One aspartate stands out on the surface we are looking at. It sits in a loop, the lone acid in a site rich in histidines, arginines and greasy side chains. It belongs to our target, a DUF1344 domain-containing protein from Sinorhizobium, and the binder we set against it is an antibody Fv.

The target's sequence is: MSTFVKSTVLAVFIGFGAGAASAATVSGTIEHVYPRHHTIMLNDHLFRMSTRAFDSARMRRGEAVRVTYHWRHGHRWATEIRSV

The starting design is: VH: EVQLVESGGGLVQPGGSLRLSCAASGFTDDDDWVHWVRQAPGKGLEWVASIIELVQKISYADSVKGRFTISADTSKNTAYLQMNSLRAEDTAVYYCAREAEPGVPPYSLAYWGQGTLVTVSS VL: DIQMTQSPSSLSASVGDRVTITCRASQSDPFSLAWYQQKPGKAPKLLIYSASTLQSGVPSRFSGSRSGTDFTLTISSLQPEDFATYYCQQKVNSVVTFGQGTKVEIK

Structure prediction before any mutation:
Amino acid sequence: MSTFVKSTVLAVFIGFGAGAASAATVSGTIEHVYPRHHTIMLNDHLFRMSTRAFDSARMRRGEAVRVTYHWRHGHRWATEIRSV
Amino acid sequence: EVQLVESGGGLVQPGGSLRLSCAASGFTDDDDWVHWVRQAPGKGLEWVASIIELVQKISYADSVKGRFTISADTSKNTAYLQMNSLRAEDTAVYYCAREAEPGVPPYSLAYWGQGTLVTVSS
Amino acid sequence: DIQMTQSPSSLSASVGDRVTITCRASQSDPFSLAWYQQKPGKAPKLLIYSASTLQSGVPSRFSGSRSGTDFTLTISSLQPEDFATYYCQQKVNSVVTFGQGTKVEIK
Repeated sequence: MSTFVKSTVLAVFIGFGAGAASAATVSGTIEHVYPRHHTIMLNDHLFRMSTRAFDSARMRRGEAVRVTYHWRHGHRWATEIRSV
Repeated sequence: EVQLVESGGGLVQPGGSLRLSCAASGFTDDDDWVHWVRQAPGKGLEWVASIIELVQKISYADSVKGRFTISADTSKNTAYLQMNSLRAEDTAVYYCAREAEPGVPPYSLAYWGQGTLVTVSS
Repeated sequence: DIQMTQSPSSLSASVGDRVTITCRASQSDPFSLAWYQQKPGKAPKLLIYSASTLQSGVPSRFSGSRSGTDFTLTISSLQPEDFATYYCQQKVNSVVTFGQGTKVEIK
């Protein structure tokens, strides 16, 4: 019997046509959640996500997460957020 | 291709005021940091102030708190530095700078303007 | 508060020399360190980010490394166009701090 904490996938969004597009990953503690903008503050930066991803992730201030994102039209777009 | 252009520098007397502008082209960005960094003649780089307009997160260097106000107007892709109660030690070239695209960590300034000179002198 | 101690403040070297510049972070997160080059009359240019990753278009003779809170910029074979002042920088909790700079002069 393994004793491990199951990872919670907060949100995953895979965009169309993103072939070999590079993504970056960052870990940190959520400093703020901005529901109006579907964004979070992590490591002193804002990360955006789709409305669907934001609502399903149920992120909270103080939660430790790993965020996978790419840069799109001047914004950091989160495509995956995992609890740690 | 991001370009930053500072303007509004000039000669001003001690105690005076001046407003600097930083016009950006190539993208609009109200959810990331805009920085002001200055350099006195013959001296090193000194960070002055930073803003994320979307959430009004603002940070100032201790040397300018209470005298300088940073702001931004994303409808004009422009950031501003209102400088009041100017002192001789505020004489510098003032740069605006922005962080790079994905693949470059959020703590690096990849885009710089060419600077605008502020001279505070009698 | 956050302090960046950069050394040396200046150095003279010949074309082809290996040049090393050190930046020490005393009270900050060392993972947010960048290096800049500045030539007279010009804006700073980003060389290295995340301590060791070269910015696009930067020659491979530039490298960065970290040991604990000590960060090093190395130019493996100095070229005439490398005559400049170099700055380290970090950003922690919305505060940006630069080292005092290192002027590299060609003999």

Every structure and binding outcome here comes from prediction, and none has been measured. Numbering runs sequentially along each chain, with no antibody scheme. I call binder residues heavy or light, and any residue without that tag is the target's.

Our aspartate is D44, and in the starting model it meets heavy W33, light K91 and light S94. Acidic residues in CDR-H1 face R48 and R76, CDR-H2 lies over the strand residues Y34, M41 and L46, and CDR-H3 reaches H45 and W71. A script picks the mutations, always building on the best design so far.

We begin with heavy W33Q, in CDR-H1. The tryptophan rests against D44 and hydrogen bonds to its backbone. Judged against the starting design, the mutant's predicted hold on the target is far looser, and the model cannot place it with confidence. Glutamine can donate a hydrogen bond too, so the likely loss is the broad, rigid ring that holds the donor in position.

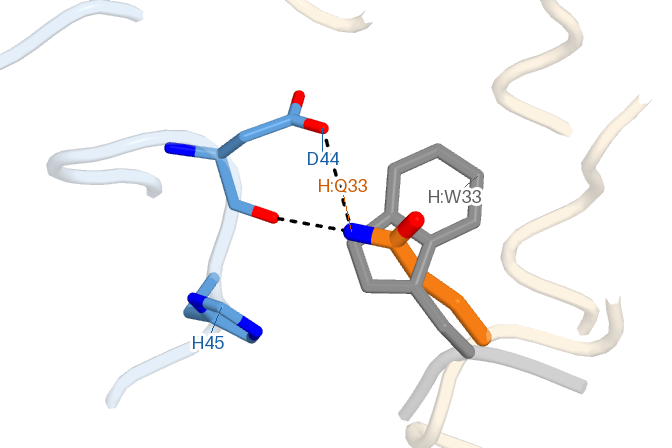
Heavy W33Q beside D44 and H45, with the old side chain in gray, the new one in orange and the target's residues in blue. Each close-up shows one of several predicted models, with close polar atoms joined by dashes; only those that persist from model to model count as bonds in the text.

Heavy L54H, in CDR-H2, replaces a leucine that leans on H37 and L46. It is computed to be a large loss for binding, again without a trustworthy pose. A flat, polar ring may be a poor substitute for a greasy side chain here.

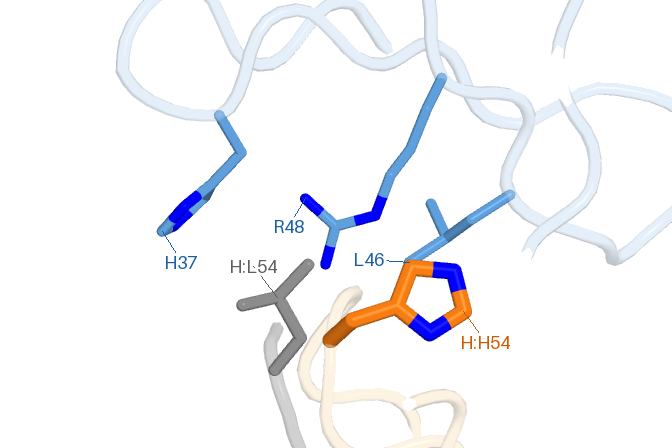
Heavy L54H laid onto the earlier design's pose, near H37, L46 and R48.

Heavy D29N changes a CDR-H1 aspartate that only grazes G74. Next to the starting design, this mutant is predicted to bind better, and we carry it forward. The asparagine hydrogen bonds to the backbone of G74 and settles against G74 and H75, while heavy F27 picks up contact with H73 and G74. An amide can donate a hydrogen bond where a carboxylate cannot, which probably suits this stretch of backbone.

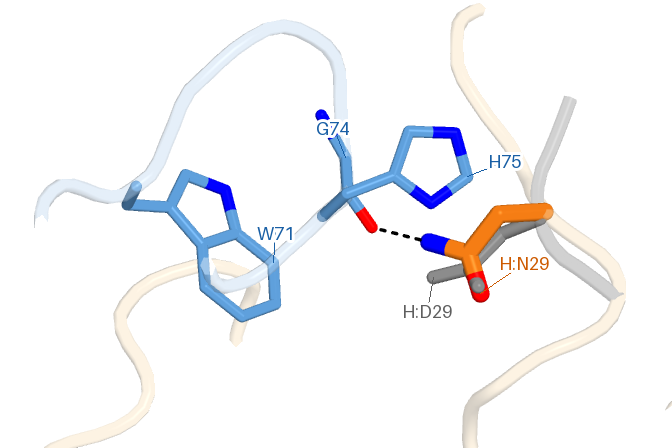
Heavy D29N with W71, G74 and H75.

Two positions along, we have heavy D31Y. This aspartate is busy: it forms a salt bridge with R48, hydrogen bonds to H75, and sits against both of them and L46. Compared with the best design so far, the modelled hold is looser. Tyrosine touches the same residues and hydrogen bonds to R48, but the salt bridge and the bond to H75 are gone. Heavy D30 also loses its bridge to R48, and heavy N29 slips off H75. Heavy V104 gains contact with Y69, which seems too little to pay for the lost charge pairing.

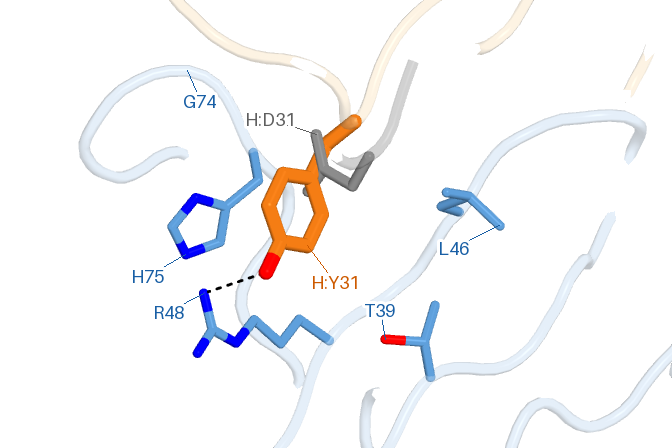
Heavy D31Y among T39, L46, R48, G74 and H75.

Heavy D31G strips away that same side chain, the partner of R48 and H75. It is a predicted loss for binding. Glycine merely brushes L46. With no added bulk to blame, the missing carboxylate is the likely cause.

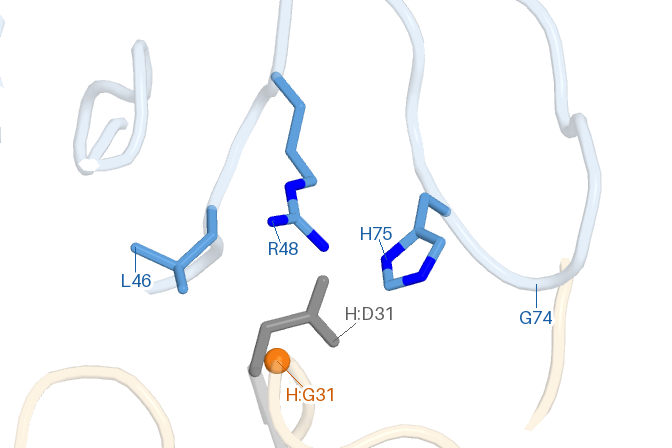
Heavy D31G with L46, R48, G74 and H75.

Next door, heavy D32W replaces the aspartate that pairs with R76. The mutant is expected to bind far worse than the best design so far, and no reliable complex emerges. It gives up a salt bridge and adds a very large ring at once, and either could be responsible.

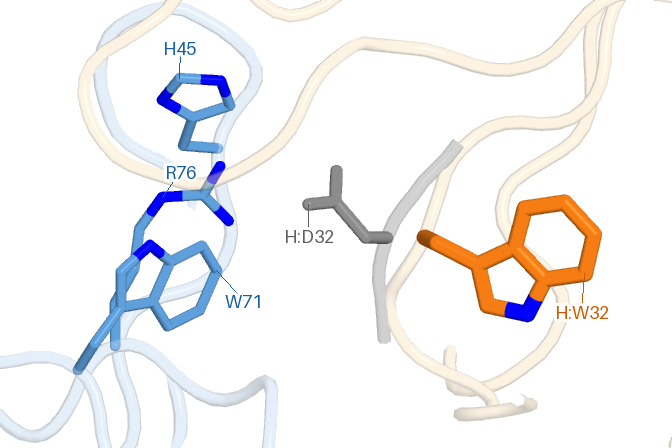
Heavy D32W near H45, W71 and R76.

Heavy D31L returns to the aspartate lying against L46, R48 and H75. The computed hold is far looser. Leucine finds no lasting contact, heavy F27 leaves H73 and G74, and heavy W33 no longer rests on D44. Tyrosine, glycine and leucine all lack the negative charge, which suggests that the charge anchors this loop. Leucine may fare worst because it brings bulk with no polar group to offer the arginine.

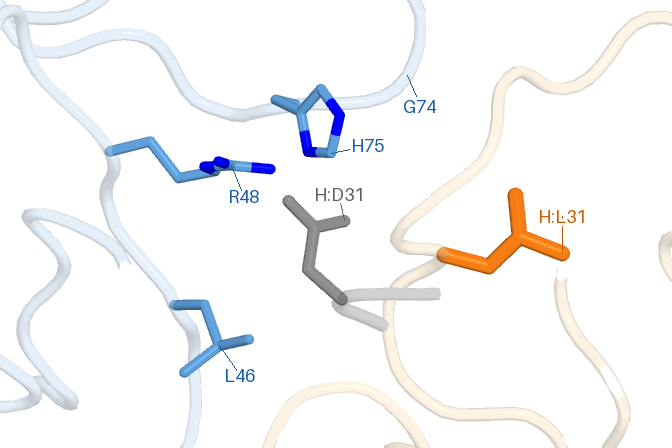
Heavy D31L with L46, R48, G74 and H75.

Now we take a pair, heavy V55W and light S94R. The valine, in CDR-H2, nestles against Y34 and L46, and the serine, in CDR-L3, hydrogen bonds to D44. Together they are a large predicted loss for binding, and the placement becomes uncertain. Both put a big side chain where a small one makes contact, so crowding is plausible, but we cannot divide the blame.

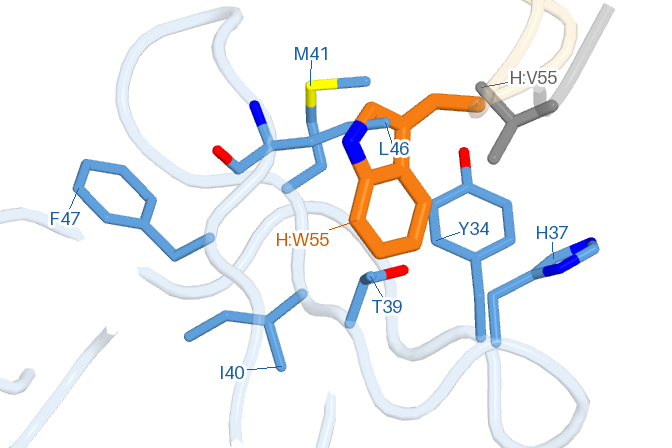
Heavy V55W laid onto the earlier design's pose, near Y34, H37, M41 and L46.

Heavy F27S removes the CDR-H1 ring that lies on H73 and G74. Next to the best design so far, the mutant is predicted to bind about equally well, and we keep the phenylalanine. Serine makes no consistent contact, and heavy Y107 loses its contact with H45. Apparently the ring contributes little, a reminder that a visible contact need not be an important one.

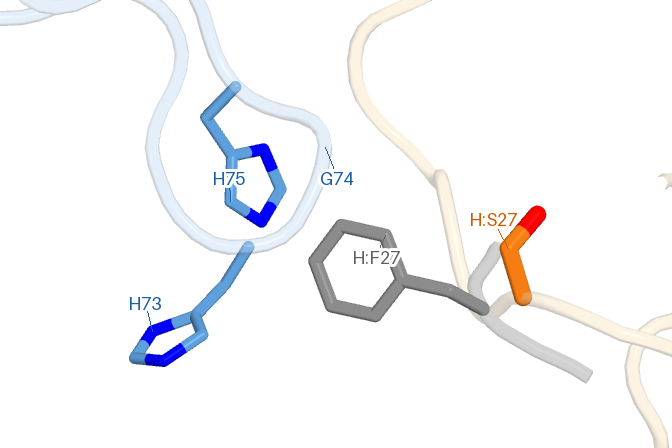
Heavy F27S beside H73, G74 and H75.

Heavy V55T changes the valine on Y34 and L46, this time alone. The modelled hold is far looser, with no dependable pose. Threonine has nearly the shape of valine, with a hydroxyl in place of a methyl, so the patch probably needs a nonpolar partner. Taken with the tryptophan pair, this hints that the partner should also be compact.

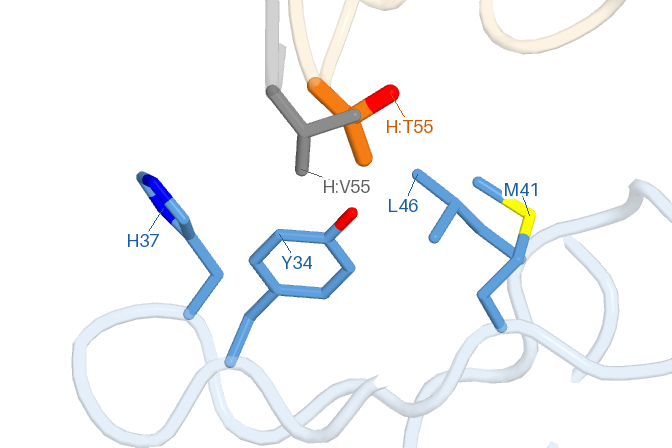
Heavy V55T laid onto the earlier design's pose, with Y34, H37, M41 and L46.

In CDR-H3, heavy E101R and heavy P106F arrive together. The glutamate lies against W71, and the proline just skims H45. The pair is a predicted gain for binding, and both mutations join heavy D29N in the best design so far. Arginine still lies against W71, and phenylalanine still only skims H45, so the contacts do not explain the gain. Arginine often pairs well with a tryptophan ring, and losing a proline may let the loop relax, but neither mutation is tested alone.

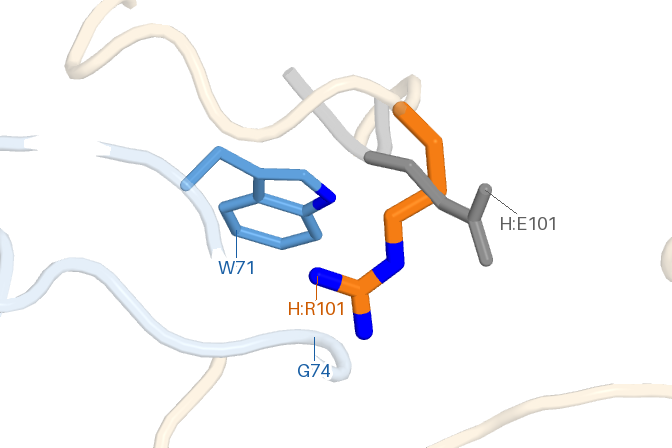
Heavy E101R near W71 and G74, with the old binder laid onto the new pose.

Light F31L, in CDR-L1, changes a residue with no regular contact on the target. The mutant is expected to bind about as well as the best design so far, and is not kept. The pose moves, but leucine finds no steady partner either, which is probably why the swap matters so little.

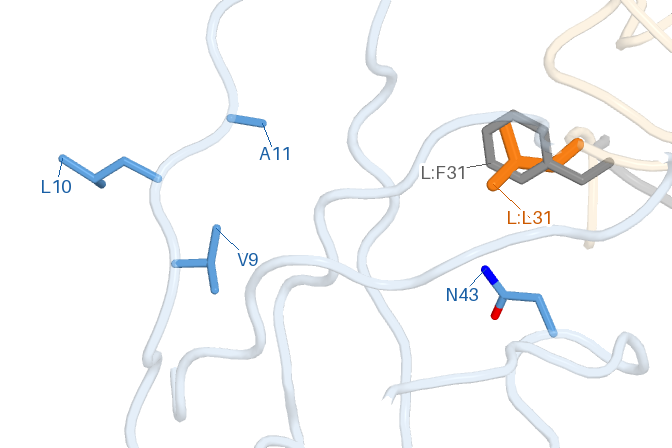
Light F31L with V9, L10, A11 and N43.

Light S28R, in the same loop, replaces a serine that also makes no lasting contact. The predicted hold is neither firmer nor looser, so the serine stays. The binder shifts again, yet the arginine engages nothing consistently. A charge without a partner seems to buy nothing.

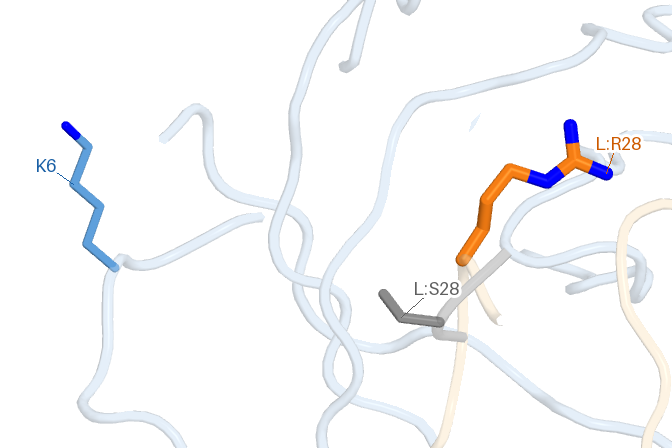
Light S28R and the target's K6.

Heavy L54G takes us back to CDR-H2, where the leucine rests on H37 and L46 and now also makes a backbone hydrogen bond to H37. It is computed to be a large loss for binding. Glycine only grazes H37 and R48, and heavy N29 comes away from H75. Since histidine also does badly here, the position appears to want nonpolar bulk, and glycine may loosen the loop as well.

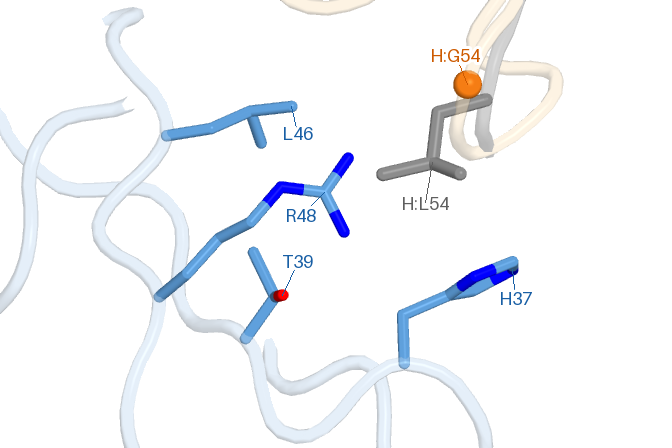
Heavy L54G with H37, T39, L46 and R48.

Light F31T puts a small polar residue in place of that unengaged CDR-L1 phenylalanine. The mutant is predicted to bind about equally well and is set aside. Threonine has no stable contact either. As the pose shifts, heavy F106 gains Y69 and heavy R101 loses W71, a trade that may roughly cancel.

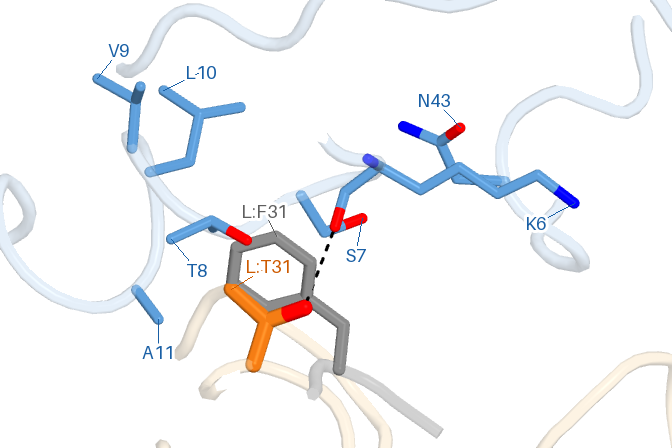
Light F31T with target residues K6 through A11 and N43.

Heavy Y107L alters a CDR-H3 tyrosine that has only a glancing contact with H45. Judged against the best design so far, the modelled hold is firmer, and we carry the leucine forward. It touches H45 just as lightly, so the contacts offer no explanation. Perhaps the smaller side chain lets the loop seat more comfortably.

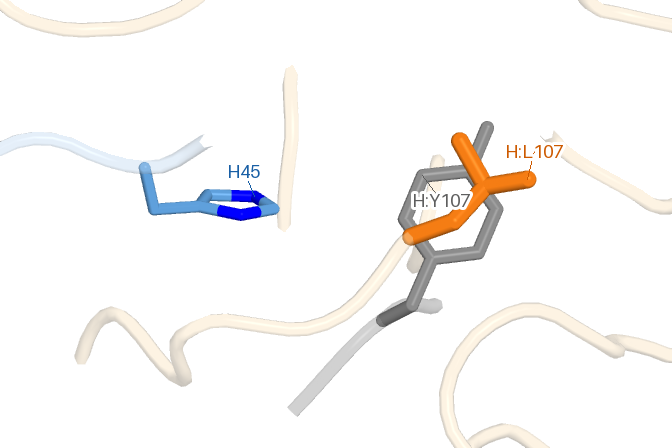
Heavy Y107L next to H45.

Heavy N29T comes paired with heavy L54V. The asparagine hydrogen bonds to the backbone of G74, and the leucine rests on H37. The pair is a predicted loss for binding. Threonine keeps the bond and sits against G74, while valine makes a backbone hydrogen bond to H37 without the leucine's packing. Heavy V55 gains H37, heavy P105 bonds through its backbone to H45, and light F31 reaches T8, but heavy I52 loses M41. Thinner packing by CDR-H2 would fit the other results at heavy position 54, although we cannot separate the two mutations.

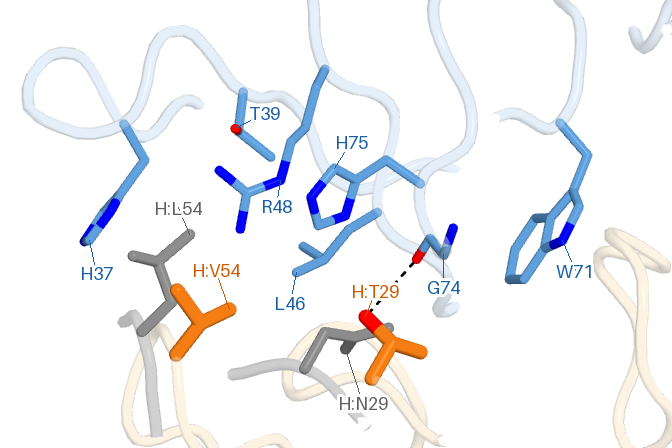
Heavy L54V and heavy N29T with H37, L46, R48, G74 and H75.

That leaves as our overall best the design carrying heavy D29N, E101R, P106F and Y107L. It is predicted to bind far better than the start, with a confidently modelled interface.

Its sequence is: VH: EVQLVESGGGLVQPGGSLRLSCAASGFTNDDDWVHWVRQAPGKGLEWVASIIELVQKISYADSVKGRFTISADTSKNTAYLQMNSLRAEDTAVYYCAREARPGVPFLSLAYWGQGTLVTVSS VL: DIQMTQSPSSLSASVGDRVTITCRASQSDPFSLAWYQQKPGKAPKLLIYSASTLQSGVPSRFSGSRSGTDFTLTISSLQPEDFATYYCQQKVNSVVTFGQGTKVEIK

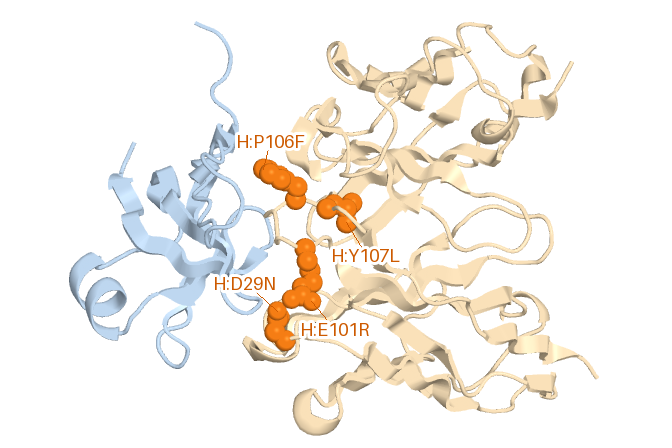
The whole final complex, with the target in pale blue, the binder in pale orange and the side chains that differ from the start as orange spheres.

So what does this target want? The predictions favor aspartates at heavy 31 and 32, facing R48, H75 and R76, with heavy D30 also pairing with R48. At heavy 29 they prefer a neutral hydrogen-bonding side chain, asparagine, for the backbone of G74. Around D44 they favor tryptophan at heavy 33, accompanied by light K91 and light S94, though neither light residue is tested alone. Over H37, Y34 and L46 they favor aliphatic side chains of the right size, leucine at heavy 54 and valine at heavy 55.

CDR-H3 offers room to improve, with the models preferring heavy R101 and F106 as a pair, along with heavy L107. In the final model, heavy R101 and P102 lie on W71, heavy F106 meets V26, and heavy P105 sits among V26, H45, F47 and Y69. Heavy 27, light 28 and light 31 look indifferent to the changes tried. What the predictions tell us to avoid is removing the acids at heavy 31 and 32, giving up the ring at heavy 33, or making heavy 54 and 55 polar or very different in size.